Interviewer: The target is PaaI, a bacterial hydroxyphenylacetyl-CoA thioesterase: MYADDLASQKAGITVDGVGPGRATARMTVTETMINGHAICHGGYVFLLADSAFAFACNTYGAPTVAQACDIVFVRPARLGERLVATAVERGRHGRSGIYDVTVTCGDDVIAEFRGRSRVLNPRAD

The starting binder is a nanobody, numbered sequentially rather than by an antibody scheme: QLQLVESGGGLVQAGGSMRLSCAASRNISYYLVGWHRQAPGKQRELVAKIIVDFTNYADSVKGRFTISRDNTKNTVYLQMNSLKVEDTAVYYCAAHGLRSYLDYWGQGTQVTVSS

Modelled complex:
């Protein structure tokens, strides 16, 4: 039985730079993440971006969850590359939020991700 | 399954200080952890929260309360200074798993501030 962060922990994802509507997550592409062409499975790139999004959208009031996400893969990530996902808020309205996450390796863009968040269990005021 | 146990509550005079502890049964480094309080006849309110190294406070406690964590002990603290009678409440520790969407709550600890 896995804890709720085991997938991120086993992938070696670390998170820092948490601030209002912002977070940075990092991951190195390892041998367990690649296909037969030494290319990182897109699911790991998505997991990295989604992790940055989860922390960024939870910098405000009540706990907040992913409602919808999409990703565009710009170029493959390869074995040994150090990936950085930078999440920033684009806007919040009511219980919903929009966050953009750019995944980079050095100056190269690996993926662009957009997450739509939803505030859980609105607080009683 | 995550368990949270609060401690450190009790009786204190106005102007005094008190530190609450929330001991977790396992690693909570990547949980959103918060202290909530509920005064008699009032709704429960968030007092302070911590996620990684980011902290946020209710306006009513800013400058008086400090949330912190010790990841080696899986423990989150609430240092309460310059306590006021209106701080009297049951204080609850809560942890929200960002990927599981599950809330975990402690049993609460009473803080009573006397004039």
């Amino acid at each position: 039985m896995y804890a709720d962060d085991l997938a991120s922990q086993k992938a070696g994802i670390t998170v820092d730079g948490v601030g209002p509507g912002r977070a940075t997550a990092r991951m190195t592409v390892t041998e367990t993440m690649i296909n037969g062409h030494a290319i990182c499975h897109g699911g790991y790139v998505f997991l990295l971006a989604d992790s940055a999004f989860a922390f960024a959208c939870n910098t405000y009031g009540a706990p907040t969850v992913a409602q919808a996400c999409d990703i565009v893969f710009v170029r493959p990530a390869r074995l040994g590359e150090r990936l950085v996902a930078t999440a920033v808020e684009r806007g919040r309205h009511g219980r919903s939020g929009i966050y953009d996450v750019t995944v980079t390796c050095g100056d190269d863009v690996i993926a662009e991700f957009r997450g739509r968040s939803r505030v859980l269990n609105p607080r009683a005021d | 399954q995550l368990q949270l146990v609060e401690s450190g509550g009790g009786l204190v005079q106005a102007g005094g200080s008190m530190r609450l502890s929330c001991a977790a049964s396992r690693n909570i480094s990547y949980y959103l952890v918060g202290w909530h309080r509920q005064a008699p006849g009032k709704q429960r309110e968030l007092v302070a929260k911590i996620i990684v190294d980011f902290t946020n406070y209710a306006d009513s406690v800013k400058g008086r309360f400090t949330i912190s964590r010790d990841n080696t002990k899986n423990t989150v603290y609430l240092q309460m200074n310059s306590l006021k009678v209106e701080d009297t409440a049951v204080y609850y520790c809560a942890a929200h798993g960002l990927r599981s969407y599950l809330d975990y709550w402690g049993q609460g600890t009473q803080v009573t501030v006397s004039s």

Where does it sit?

Designer: On a site spanning the target's acidic N-terminus, Val15 to Pro20, the helix bearing Phe55, and the following stretch to Val65. All structures and binding effects here are computed, not measured, and may be mistaken.

Interviewer: Does Y30T+Y101L+D103Y reduce the binder's affinity?

Designer: Yes, predicted affinity decreases. In the parent sequence, Tyr30 in CDR1 lies against target Val15 and Phe55. In CDR3, Tyr101 meets target Val65 and hydrogen-bonds to Ala66's backbone, while binder Asp103 has no lasting contact. The variant cannot be placed reliably, so the cause is unclear, and the parent stays.

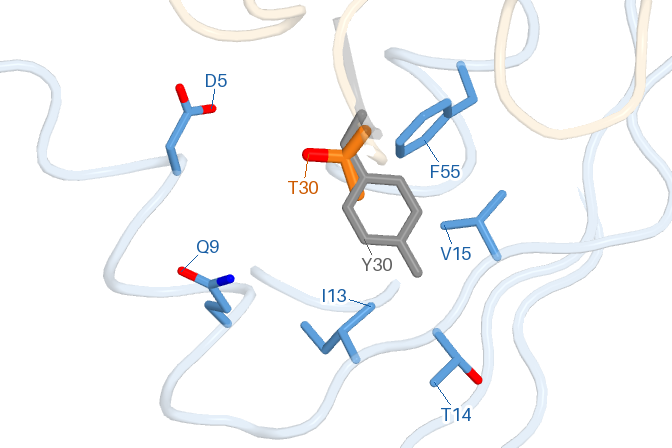
Y30T near target Val15 and Phe55, with the old side chain gray, the new one orange and target residues blue. Here and below, any dashes link polar atoms that lie close in one sampled model; the text follows the consensus of the predictions, so the two can differ.

Interviewer: Does L32H+D53L+L98Q give the target a stronger partner than the parent sequence?

Designer: No, a far weaker one is predicted, with no dependable pose. Binder Leu98 originally covers target Ala54, Phe55 and Asn58, binder Leu32 also meets that asparagine, and binder Asp53 grazes target Val18. Making both leucines polar may spoil the packing, though no mutation is isolated.

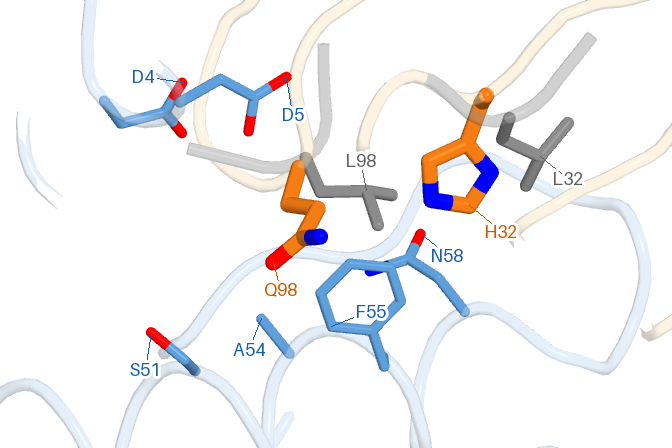
L98Q and L32H near target Ala54, Phe55 and Asn58.

Interviewer: What happens to affinity with Y30I alone?

Designer: It falls sharply in the prediction, and the binder's placement becomes uncertain. In this parent, isoleucine apparently cannot replace the tyrosine ring against target Val15 and Phe55, despite being hydrophobic.

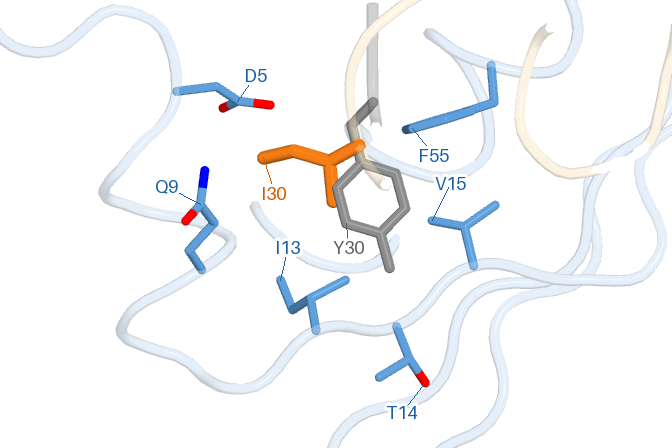
Y30I near target Ile13, Val15 and Phe55.

Interviewer: Does F54Y+G97K+R99L reduce affinity?

Designer: No, modelled affinity seems steady, so the parent stays. Binder Arg99 had a salt bridge to target Asp50 and hydrogen bonds to Ser8 and Ser51; leucine merely rests against Asp50. Binder His96 also leaves target Pro63. However, the new Lys97 pairs with target Asp5, and the new Tyr54 hydrogen-bonds to target Thr59's backbone. Gains and losses may cancel.

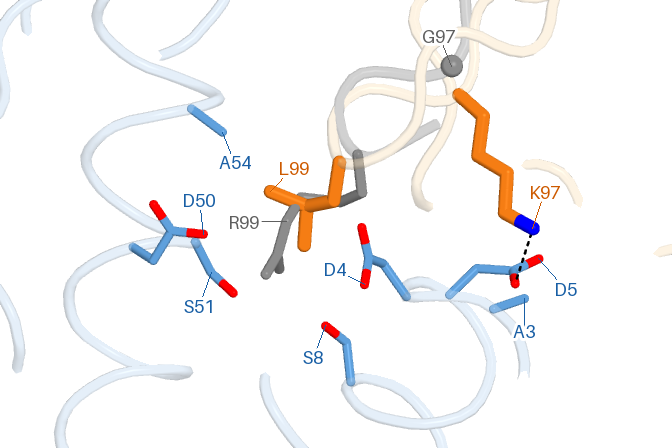
R99L and G97K near target Asp5, Ser8, Asp50 and Ser51.

Interviewer: Does I51W make a stronger partner?

Designer: No, it is predicted to make a much weaker one. Ile51, in CDR2, sits against target Phe55 and Asn58. Tryptophan is probably too bulky there, although no trustworthy pose is available to confirm a clash.

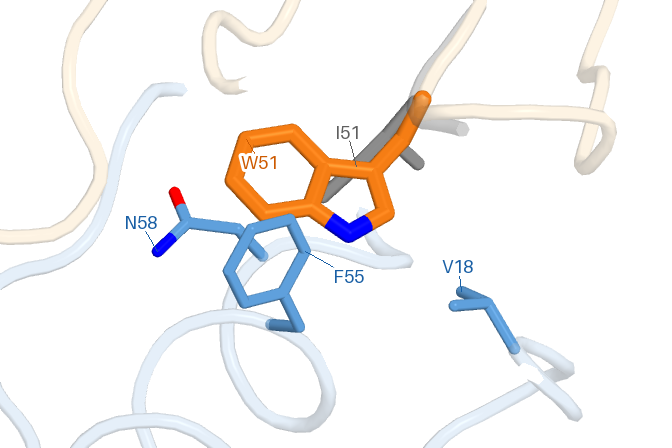
I51W laid onto the earlier design's pose, near target Val18, Phe55 and Asn58.

Interviewer: What happens when F54Y+L98I+Y101F is introduced?

Designer: Predicted affinity rises, and this becomes the parent sequence. Binder Tyr54 lies along target Val18, Gly19 and Pro20, Ile98 in CDR3 keeps leucine's helix contacts, and binder Phe101 holds target Val65 without the former hydrogen bond. Elsewhere, binder Asp53 gains a hydrogen bond to target Val18's backbone, and binder Arg99 a salt bridge to target Asp5. Together these conservative mutations may seat the loops better.

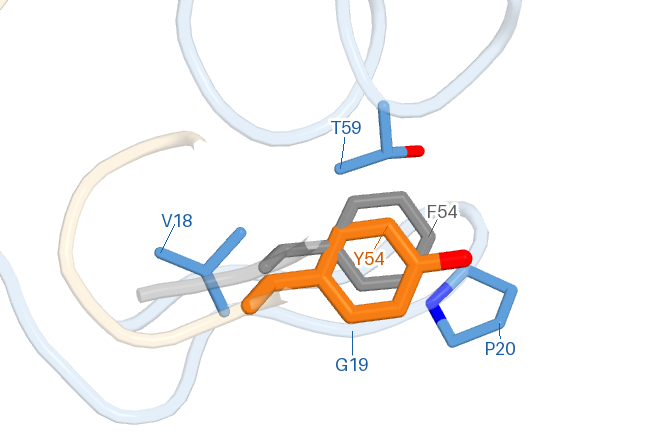
F54Y near target Val18, Gly19, Pro20 and Thr59.

Interviewer: Does Y31A+F101L+L102Y lower affinity?

Designer: Yes, computed affinity drops. Alanine loses binder Tyr31's contact with target Asp4, and leucine scarcely reaches target Val65. The new Tyr102 only brushes target Ala3 and Asp4, which probably fails to repay the lost packing.

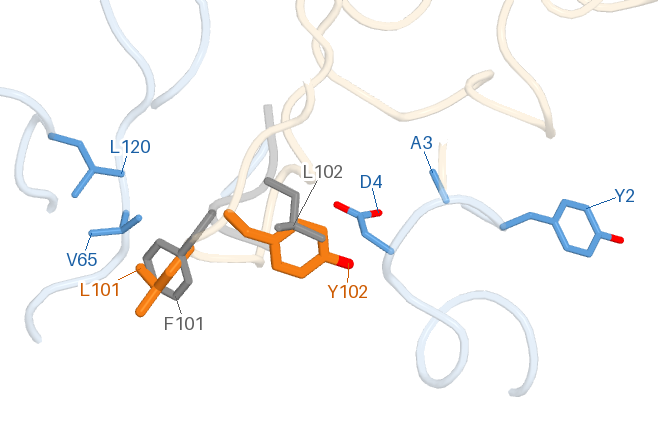
F101L and L102Y near target Ala3, Asp4 and Val65.

Interviewer: Is the Y31F+V52Y+I98R variant a stronger partner?

Designer: No, a far weaker one is expected, and its position is unresolved. In the parent, Tyr31 meets target Asp4, while binder Val52 and Ile98 both touch target Phe55. A large ring and a charge may fit poorly on that hydrophobic surface, but their effects cannot be separated.

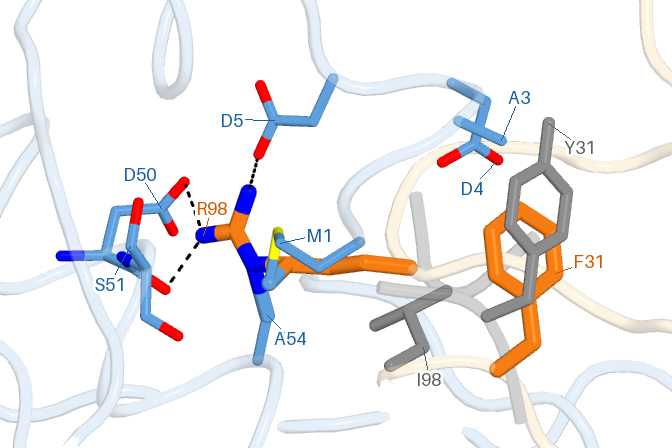
I98R and Y31F near target Asp4, Asp50 and Ala54.

Interviewer: What does R26A+D53G+I98L do to affinity?

Designer: Predicted affinity falls steeply, leaving no reliable pose. Binder Arg26 and Asp53 had hydrogen-bonded to the target backbone at Tyr2 and Val18, respectively. Since the starting binder accommodates Leu98, removing those polar side chains seems the likelier cause.

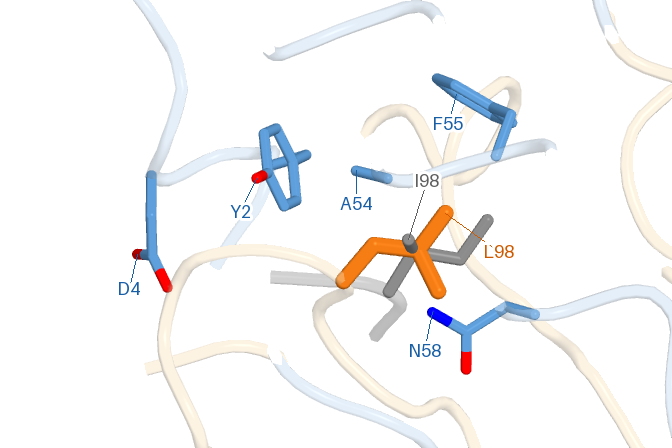
I98L near target Ala54, Phe55 and Asn58.

Interviewer: Does S100E reduce affinity?

Designer: Yes, it decreases in the model. Ser100 in CDR3 hydrogen-bonds to target Asp4. Glutamate instead puts a negative charge beside that aspartate, probably exchanging an attraction for repulsion.

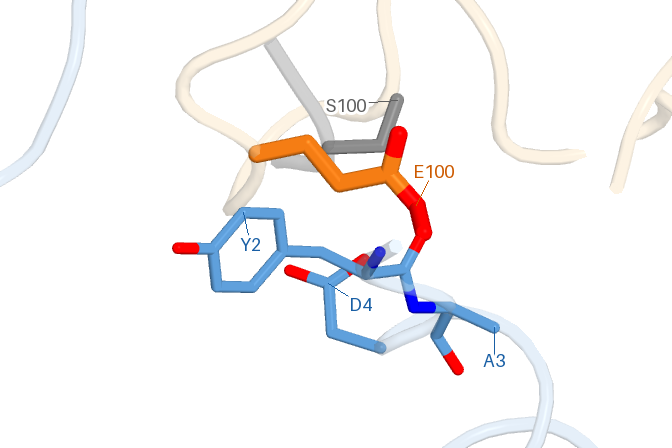
S100E near target Tyr2, Ala3 and Asp4.

Interviewer: Does Y30T+V52I+H96R give the target a stronger partner?

Designer: Yes, a stronger one is predicted, and it becomes the parent sequence. Binder His96 had no stable contact, whereas arginine hydrogen-bonds to target Asn58 and leans on Pro63. Binder Ile52 keeps valine's contacts with target Val15, Val18 and Phe55, while binder Thr30 only skims that phenylalanine. The arginine's reach or the larger Ile52 may make Tyr30 dispensable, although replacing it alone was costly earlier.

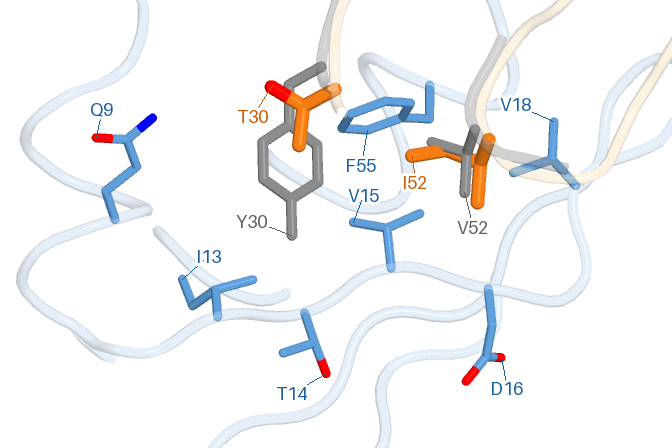
V52I and Y30T near target Val15, Val18 and Phe55.

Interviewer: What happens with Y31H+Y54L+R99Y?

Designer: Modelled affinity falls. Replacing binder Arg99 removes salt bridges to target Asp5 and Asp50 and a hydrogen bond to Ser51. Binder His31 loses tyrosine's hydrogen bond to target Asp4. Binder Leu54 retains the same neighbors, so the polar losses look more important.

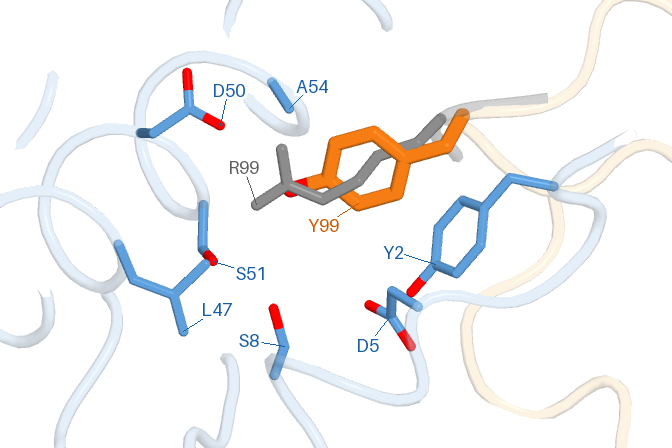
R99Y near target Asp5, Asp50 and Ser51.

Interviewer: Does I52L+G97P+F101G weaken binding?

Designer: Yes, predicted affinity decreases greatly. Binder Leu52 misses target Val18, and binder Gly101 gives up most of the contact with target Val65 and Leu120. Proline, like the glycine before it, hardly meets target Asp4, but may constrain CDR3. Both packing and loop shape could contribute.

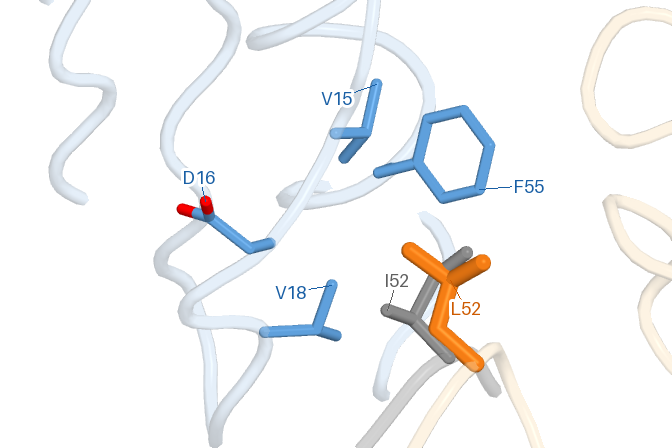
I52L near target Val15, Val18 and Phe55.

Interviewer: Does Y31N+I51V+D53K make a stronger partner?

Designer: No, a much weaker one is predicted, without a credible placement. Binder Tyr31 had hydrogen-bonded to target Asp4, and binder Asp53 to the backbone of target Gly17 and Val18. Lysine cannot accept hydrogen bonds as aspartate does, and valine may underfill binder Ile51's space against target Val18, Phe55 and Thr59. Any of these mutations could matter.

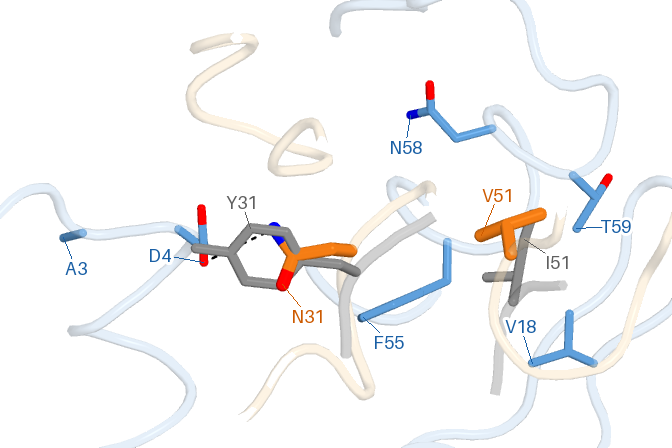
I51V and Y31N near target Asp4, Val18, Phe55 and Thr59.

Interviewer: What happens to affinity with I51L?

Designer: It rises in the prediction, and the mutation is kept. Leucine touches target Val18, Phe55 and Thr59 just as isoleucine does, so the contacts do not explain the gain. Different branching at the same size may fit better.

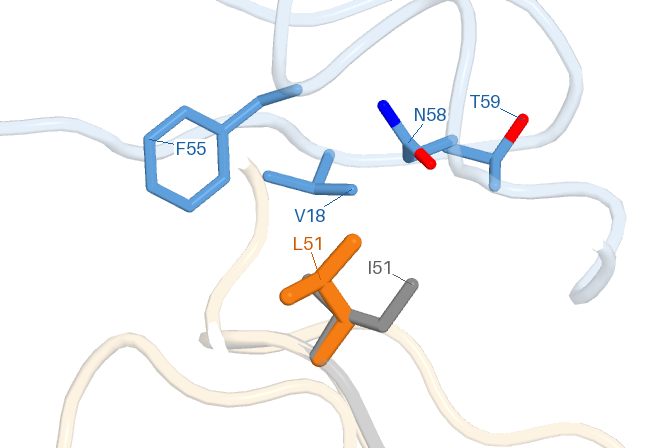
I51L near target Val18, Phe55 and Thr59.

Interviewer: Does F101E reduce affinity?

Designer: No, computed affinity seems steady, and the parent keeps Phe101. Glutamate loses target Val65 but still lies against Leu120, suggesting that an aromatic ring is not essential here.

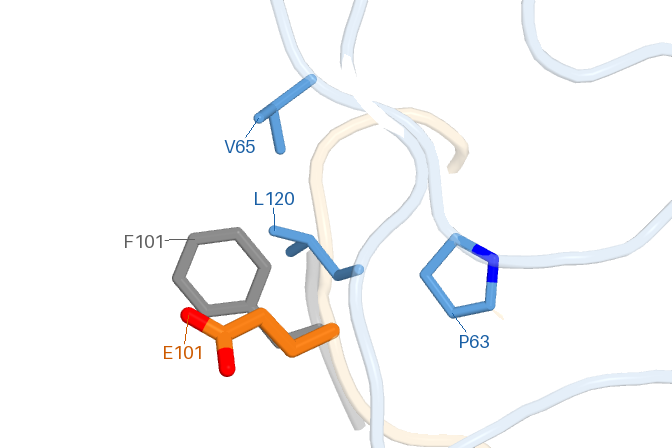
F101E near target Pro63, Val65 and Leu120.

Interviewer: Which design is best overall?

Designer: The one carrying Y30T+I51L+V52I+F54Y+H96R+L98I+Y101F, which has a confidently modelled interface and far better predicted binding than the start: QLQLVESGGGLVQAGGSMRLSCAASRNISTYLVGWHRQAPGKQRELVAKILIDYTNYADSVKGRFTISRDNTKNTVYLQMNSLKVEDTAVYYCAARGIRSFLDYWGQGTQVTVSS

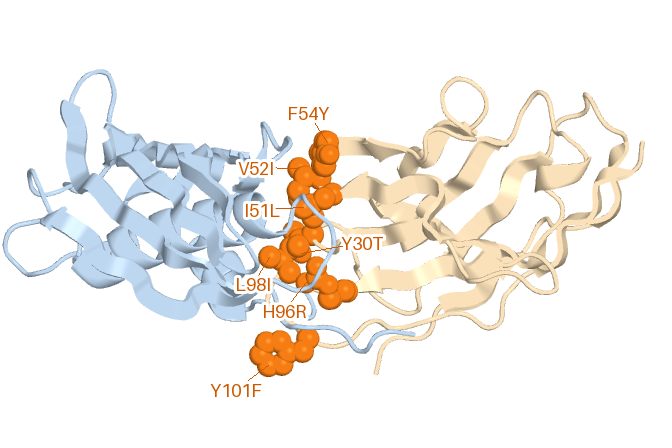
The whole final complex, target pale blue and binder pale orange, with side chains that differ from the start as orange spheres.

Interviewer: What does this target want from a binder?

Designer: The predictions favor medium-sized aliphatic side chains around target Phe55, supplied by binder Leu51, Ile52 and Ile98, with binder Tyr54 along the target's Val18 to Pro20 loop. Around that center, they favor binder Lys49 and Asp53 hydrogen-bonding to the target backbone, binder Arg96 reaching target Asn58, and binder Arg99 pairing with target Asp5 and Asp50. Binder position 101 accepts phenylalanine or glutamate against target Leu120. Among the gains, only I51L is isolated; the others are supported as combinations.

The predictions argue against tryptophan at binder position 51, negative charge at 100, and isoleucine at 30 in the starting sequence. Less directly, they discourage polar or charged residues at 98, removing Asp53, and dropping Arg99 without supplying another positive charge for the target's acidic patch.